# Nanobody contacts on ribosomal protein L14

A binder for this site has to cover greasy side chains that lie among charged ones, and burying the first kind risks taking water away from the second. The target was 50S ribosomal protein L14 from Cafeteria roenbergensis, and the site combined aliphatic residues on strands with loops bearing phenylalanines, arginines, a lysine and a glutamate. All structures and binding effects described here were computed, and none was measured.

Target sequence: MLQRGSVVEIVDNSGARVGKCICVLEGFFNKTAVVGSLIVLSIRGIRSGSRRVKAGQVSLAVIVRTKAWTKFKDGSQSRFQRNCAVLLTRKKQILGTKVFGPVSRQLRKKKYLRILLASGSNFF

Starting nanobody: QVQLVESGGGLVQTGDSLRLSCAASGRTSSLDIMGWFRQAPGKERELVAAIHLQLGVPYYADFAKGRFTISRDNAKNMLYLRMSSLKPEDTAVYYCAAEGKLSRHRPYEAEYYWGQGTQVTVSS

Co-folded model of the target and the binder:
């Protein structure tokens, strides 16, 4: 379950590698995040030579993959080996320019179209 | 312990604007998130908007986007909800709510705080 205190992998080219979830915004009083949830995290690991982000930095992020099962409208389900997130600016735009690995078509909601585009149509 | 007191509710007409206020007192530095919920007669309480106190990043329910604005004044420990283009469907009791930070000492027991509510009535 992805909740406050969970470790998430950062799957963009922002410079961050790993973060720790501080809170889940879309689920105020909800302690569990799902794909598409907006979270606040603390950056815990950065890639060599990163200048865009620092360890310890607090950032907005969106969950793109979870270890927990995600059900789709056609009845299919999926889950992944790791919880993965993409960093956002305070204006809810992606911080990097690329998103690695597949992202859910559920992110088609208006606010996440840039993430879908940055993934290069690698959807699940 | 944190106390939340709402004000600014009342009777307005369709199309009007209204600003709700929430005064927070007590151990307000222990808070992560503040927000607004509403409950119409015969319906379940629903989230209207929330804001992360450190980052200032808001979240809005779909019905509130474009019409409602959440903001805060950290110096005065005030939370605001500006509601514009009000509709009869917005008639409800509006509650201020807050979620405390998880501590290392008690990582499972976030504290939740509620105000007593303020009535908003939107007439045709």
């Amino acid at each position: 379950m992805l909740q406050r205190g969970s470790v998430v992998e950062i799957v963009d080219n922002s410079g961050a590698r790993v973060g720790k979830c501080i809170c889940v915004l879309e689920g105020f009083f909800n302690k569990t995040a799902v794909v598409g949830s907006l979270i606040v995290l603390s950056i815990r690991g950065i890639r060599s030579g990163s200048r865009r982000v620092k360890a310890g930095q607090v950032s907005l992020a969106v969950i793109v993959r979870t270890k927990a099962w995600t059900k789709f409208k056609d009845g299919s389900q999926s889950r992944f080996q790791r919880n993965c997130a993409v960093l956002l600016t305070r204006k809810k735009q992606i911080l990097g320019t690329k998103v690695f690995g597949p992202v859910s078509r559920q992110l088609r909601k208006k606010k996440y179209l840039r993430i879908l585009l940055a993934s290069g149509s690698n959807f699940f | 312990q944190v106390q939340l007191v709402e004000s600014g509710g009342g009777l307005v007409q369709t199309g009007d604007s209204l600003r709700l206020s929430c005064a927070a007192s007590g151990r307000t530095s222990s808070l992560d998130i503040m927000g607004w919920f509403r409950q119409a007669p015969g319906k379940e309480r629903e989230l209207v908007a929330a804001i992360h106190l450190q980052l200032g990043v808001p979240y809005y329910a779909d019905f509130a986007k474009g019409r409602f604005t959440i903001s805060r004044d950290n110096a005065k420990n005030m939370l605001y909800l500006r509601m514009s283009s009000l509709k009869p469907e917005d008639t409800a009791v509006y509650y201020c709510a807050a979620e405390g930070k998880l501590s290392r000492h008690r990582p499972y027991e976030a504290e939740y705080y509620w105000g007593q509510g303020t009535q908003v009535t939107v007439s045709s």

Numbering is sequential along each chain and follows no antibody scheme. Each round mutated the running best, initially the starting nanobody. Mutated residues belong to the binder, and the residues they touch belong to the target.

## CDR3 and the target's loops

Round 1 combined Gly100Tyr and Leu102Tyr in CDR3. Gly100 had made a backbone hydrogen bond to the target's Arg4, and Leu102 had packed against the same arginine. The predicted effect was negative. The variant had no reliable placement on the target, so its contacts could not be read. Two added rings may have crowded Arg4, though neither could be blamed alone.

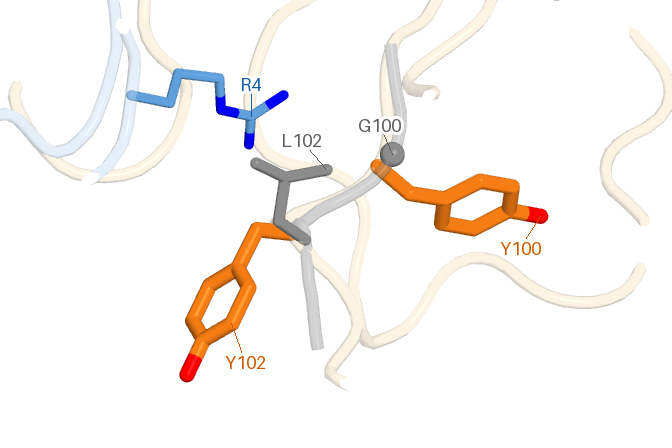
Gly100Tyr and Leu102Tyr overlaid on the earlier pose at Arg4, with old side chains gray, new ones orange and target residues blue. These views use one predicted model apiece and draw its polar contacts as dashes; the description keeps to bonds found in a majority of the models.

Round 2 paired Leu55Ala in CDR2 with Glu99Leu in CDR3. Leu55 had covered the target's Val40, Val58 and Ser59, with a backbone hydrogen bond to Arg90. Glu99 had formed a salt bridge with Arg4 and lain against Phe28 and Phe29. Computed binding went down sharply, and no dependable pose emerged. Shrinking a hydrophobic contact and removing the arginine's charge partner could each have been costly.

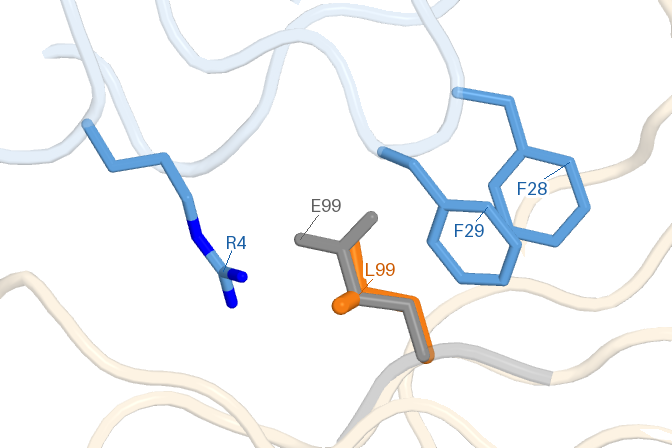
Glu99Leu overlaid on the earlier pose, with the target's Arg4, Phe28 and Phe29.

In round 3, Ala97Leu enlarged a CDR3 residue that had touched the target's Phe28 and Phe29. The variant was a poorer predicted binder, with an uncertain position. Leucine suits aromatic neighbours chemically, so the likelier problem was a lack of room beside the rings.

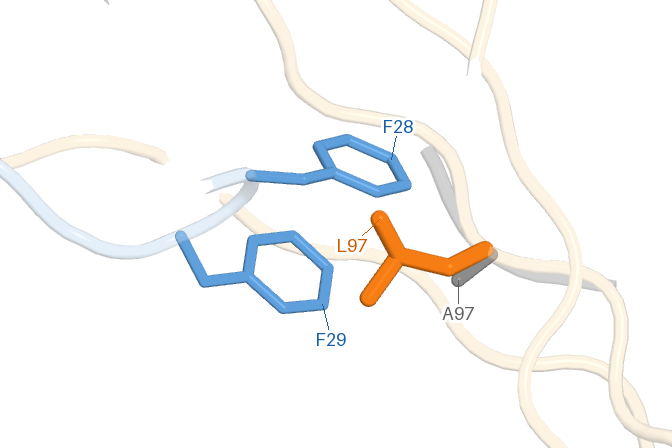
Ala97Leu overlaid on the earlier pose, with the target's Phe28 and Phe29.

## CDR2, the strands and the surrounding rim

Round 4 tested Val57Met, where the CDR2 valine had rested on the target's Leu60 and Arg90. The mutation was predicted to diminish binding greatly, and the complex could not be modelled with confidence. Methionine is also hydrophobic but is longer and more flexible, which suggested that valine's compact shape mattered.

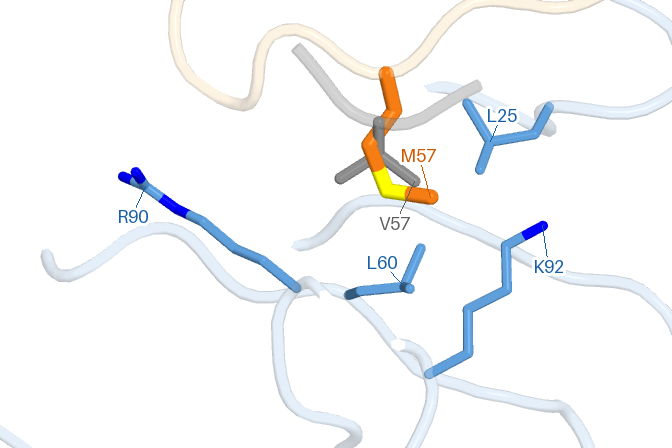
Val57Met with the target's Leu25, Leu60, Arg90 and Lys92.

Round 5 made Tyr112Glu in CDR3, replacing a ring that had packed against the target's Phe29. Computed binding went up, and this became the running best. Glu112 still touched Phe29, so that contact did not require an aromatic partner. An acid may have suited this generally basic target, but no new salt bridge appeared to explain the gain.

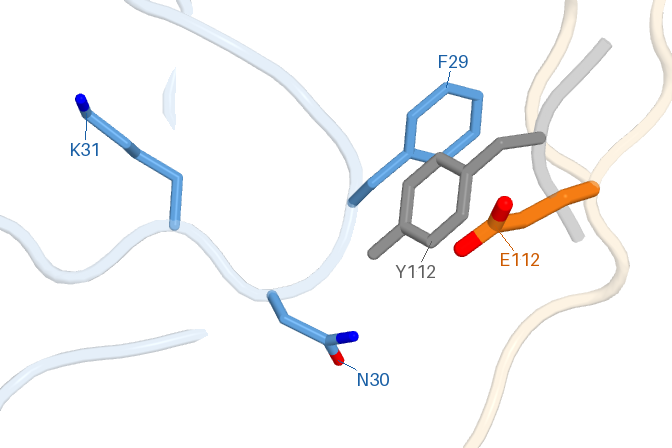
Tyr112Glu with the target's Phe29, Asn30 and Lys31.

Round 6 brought together Ile33Val in CDR1 and Val57Ile. Ile33 had touched the target's Phe28, and Val57 its Leu60 and Arg90. The pair was far inferior by the score and gave no trustworthy pose. Even one extra carbon may have been too much at position 57, although the change at 33 was not tested separately.

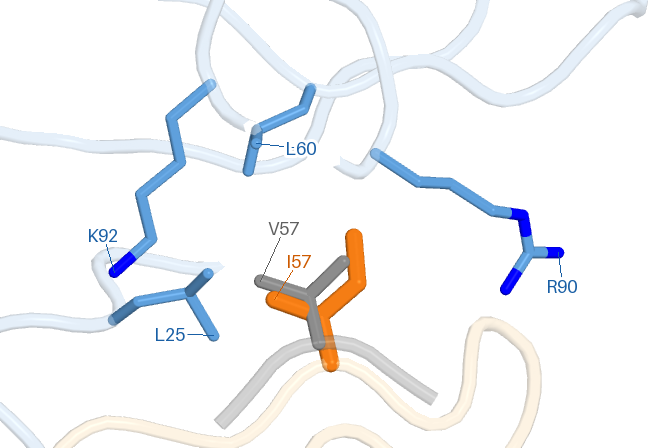
Val57Ile with the target's Leu25, Leu60, Arg90 and Lys92.

Val57Glu and Leu102Trp followed in round 7, replacing the valine on the target's Leu60 and Arg90 and the leucine on Arg4. The predicted effect was strongly negative, with no settled binding position. Glutamate might have paired with Arg90, but it would also have put a charge against Leu60, while tryptophan may have been too large beside Arg4.

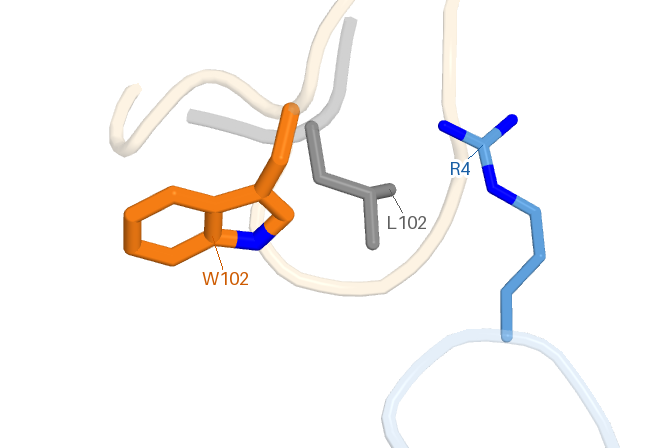
Leu102Trp overlaid on the earlier pose, with the target's Arg4.

Round 8 combined Leu55Trp and Leu102Glu. In the running best, Leu55 had spanned the target's Val40, Val58, Ser59 and Leu60, and Leu102 had lain along Arg4. This was a much poorer predicted binder, and its placement was unresolved. The indole may have overfilled the strand surface, and offering Arg4 another acid did not rescue the pair.

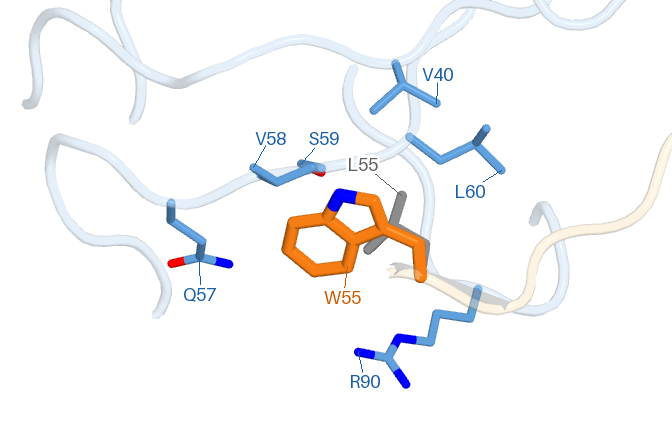
Leu55Trp overlaid on the earlier pose, with target residues including Val40, Val58, Ser59 and Leu60.

Round 9 introduced Ile33Tyr and Tyr108His. Ile33 had met the target's Phe28, whereas Tyr108 in CDR3 had no consistent target contact. Computed binding fell, and no convincing pose was found. Crowding near Phe28 was plausible, but the histidine could also have altered the shape of CDR3.

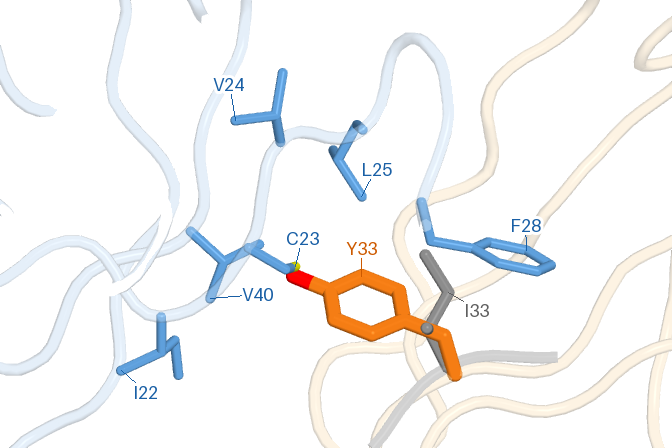
Ile33Tyr overlaid on the earlier pose, with target residues including Cys23, Leu25 and Phe28.

In round 10, His52Phe replaced a CDR2 histidine that had packed on the target's Val40. The variant was inferior by the score and could not be placed reliably. Phenylalanine would seem a natural partner for valine, and the known contacts did not explain the loss.

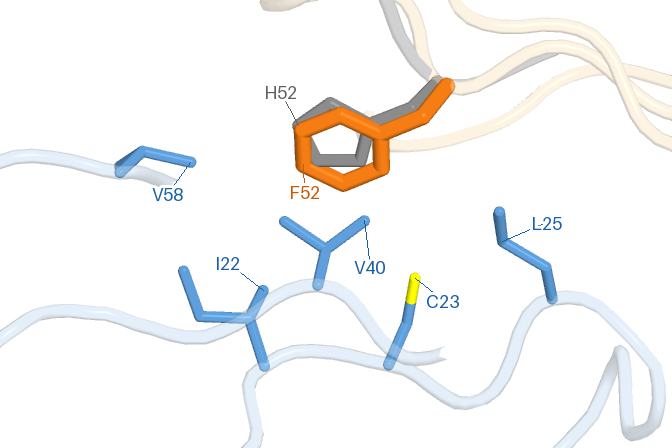
His52Phe with the target's Ile22, Cys23, Leu25, Val40 and Val58.

Round 11 tried Gln54Phe in CDR2 with Gly100Leu. Gln54 had touched the target's Val58, and Gly100 had hydrogen-bonded to Arg4 through the backbone. Predicted binding was essentially unchanged, so the running best stayed. Phe54 kept the Val58 contact and Leu100 kept the hydrogen bond. Elsewhere, the binder's Leu55 lost touch with Leu60, and its Glu99 lost a hydrogen bond to the Phe29 backbone, perhaps cancelling any benefit from the added hydrophobic surface.

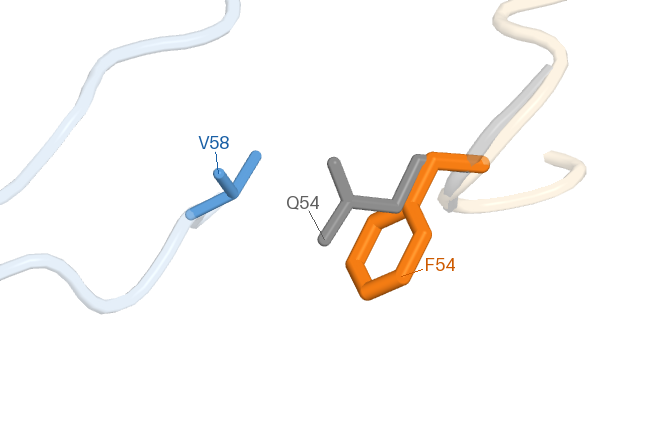
Gln54Phe with the target's Val58.

Round 12 changed the residues on the target's Phe28 and Val58 through Ile33Ala and Gln54Arg, respectively. The pair was predicted to boost binding, and both mutations were carried forward. Ala33 still met Phe28, while Arg54 only grazed Ile22 and Val58. The binder's Leu102 now reached Ile22, and its Ala110 packed against Arg4. A smaller residue at 33 may have let CDR3 settle closer, but the credit could not be divided between the mutations.

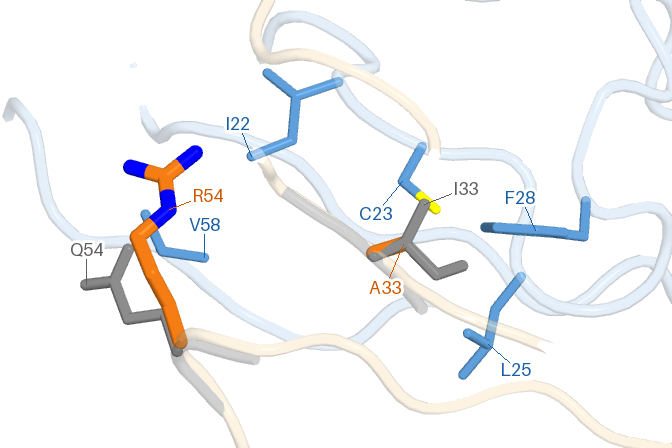
Ile33Ala and Gln54Arg with the target's Ile22, Cys23, Leu25, Phe28 and Val58.

## Around the target's Arg4, Phe28 and Phe29

Round 13 combined Leu102Phe and Glu112Trp. Leu102 had been touching the target's Arg4 and Ile22, and Glu112 its Phe29. Computed binding dropped steeply, leaving no credible pose. Either ring may have been hard to accommodate, and the tryptophan also removed the acid gained in round 5.

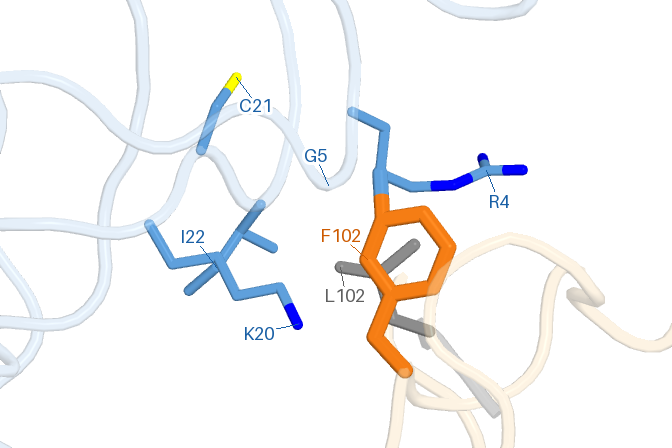
Leu102Phe with the target's Arg4, Gly5, Lys20, Cys21 and Ile22.

Round 14 tested Gly100Leu alone, at the glycine whose backbone bonded to the target's Arg4. The result was a far poorer predicted binder with no well-defined position. The same leucine had been tolerated in round 11, so glycine was not an absolute requirement. The residues at 33 and 54 now differed, and the resulting fit may have left the loop less room to adjust.

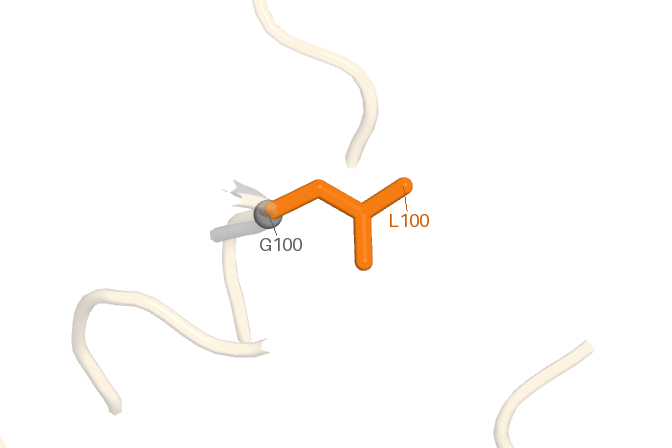
Gly100Leu overlaid on the earlier pose, with no target residue close enough to be drawn.

Round 15 paired Tyr59Lys in CDR2 with Gly100Trp. Tyr59 had lain across the target's Leu25 and Glu26, and Gly100 had held its backbone bond to Arg4. The variant was markedly inferior by the score, and its pose was uncertain. Any attraction between lysine and Glu26 may have been outweighed by losing the ring's packing or by forcing an indole into CDR3.

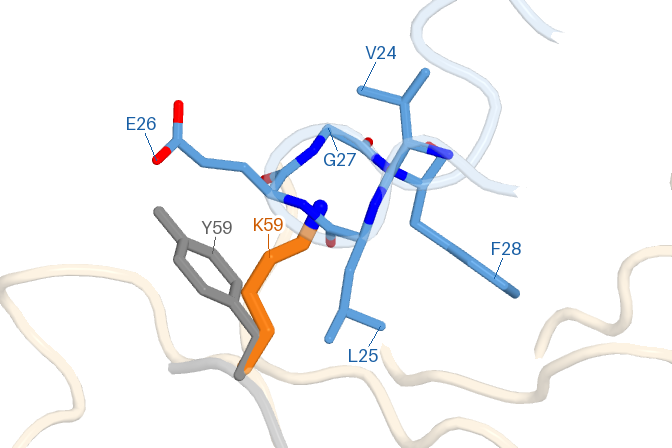
Tyr59Lys overlaid on the earlier pose, with target residues including Leu25, Glu26 and Phe28.

In round 16, Ala98Phe replaced a CDR3 alanine that had only brushed the target's Phe28 and Phe29. The predicted effect was heavily negative, and the model offered no firm placement. As at the binder's neighbouring position 97, there was probably little space for a larger side chain, however light the original contact had been.

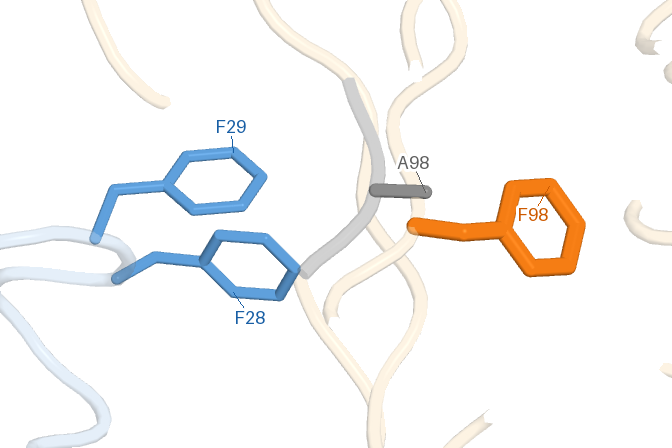
Ala98Phe with the target's Phe28 and Phe29.

## The edges of CDR2 and CDR3

Round 17 made Pro58Ala in CDR2 and Ala110Ser in CDR3. Pro58 had been in marginal contact with the target's Lys92, and Ala110 had packed on Arg4. The variant was a better predicted binder and became the running best. Ala58 formed a backbone hydrogen bond to Lys92, as Pro58 had in the starting design, while Ser110 lightly touched Arg4, Phe29 and Asn30. Removing the proline ring may have relaxed the backbone, and serine may have suited a polar edge, but neither effect was isolated.

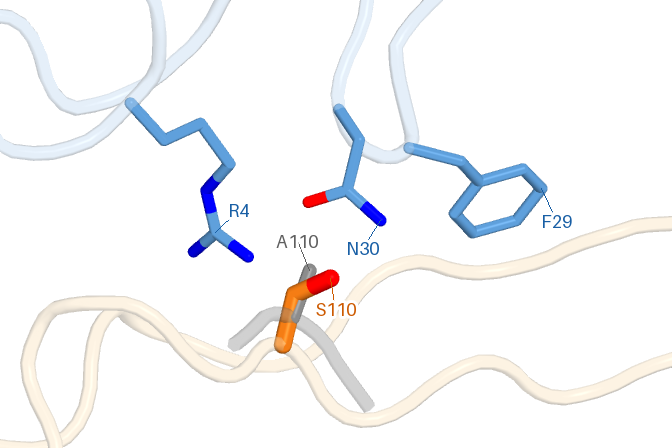
Ala110Ser with the target's Arg4, Phe29 and Asn30.

Round 18 combined His52Phe with Glu111Asp in CDR3. His52 had packed on the target's Cys23 and Val40, and Glu111 had skimmed Phe29. Computed binding stayed about level, and neither mutation was kept. Phe52 added contacts with Ile22 and Val58, and Asp111 formed a salt bridge with Arg4. However, the binder's Leu55 lost Val40 and Leu60, and its Ala97 lost Phe28, so new contacts seemed to come at the expense of old ones. Taken with round 10, this suggested that the effect of Phe52 depended on the rest of the binder.

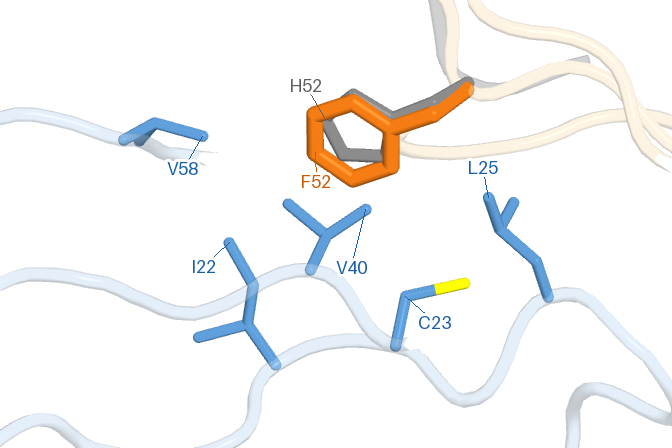
His52Phe with the target's Ile22, Cys23, Leu25, Val40 and Val58.

## The interface as a whole

The best design overall came from round 17 and carried Ile33Ala, Gln54Arg, Pro58Ala, Ala110Ser and Tyr112Glu. It was a far better predicted binder than the starting nanobody, although its modelled interface was only moderately confident.

Final nanobody: QVQLVESGGGLVQTGDSLRLSCAASGRTSSLDAMGWFRQAPGKERELVAAIHLRLGVAYYADFAKGRFTISRDNAKNMLYLRMSSLKPEDTAVYYCAAEGKLSRHRPYESEEYWGQGTQVTVSS

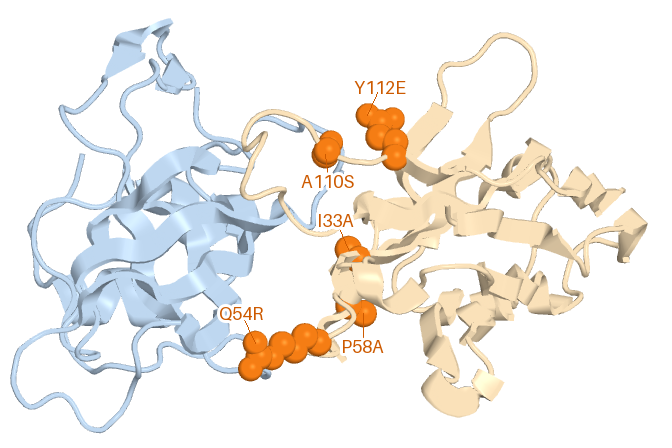
The final complex, with the target pale blue, the binder pale orange and side chains that differ from the start as orange spheres.

The predictions favored a close fit around the target's Phe28 and Phe29, made by the binder's framework Phe37 and Trp114 together with small residues at 50, 97 and 98. At the target's Arg4, they favored an acid at binder position 99, a backbone hydrogen bond from Gly100 and leucine at 102. On the strands, the preferred binder residues were His52 against Cys23 and Val40, Leu55 across Val40 and Val58 to Leu60, and compact Val57 between Leu60 and Arg90. The binder's Tyr59 covered Leu25 and Glu26. Several of these preferences rested on paired mutations, and the residues at 37, 50 and 114 were never varied.

Predicted gains came around this core, from glutamate at binder position 112 and from the pairs Ala33 with Arg54 and Ala58 with Ser110. The predictions argued against enlarging positions 57, 97 or 98, putting bulk at 100 or a ring at 102, and adding contacts that displace the existing packing.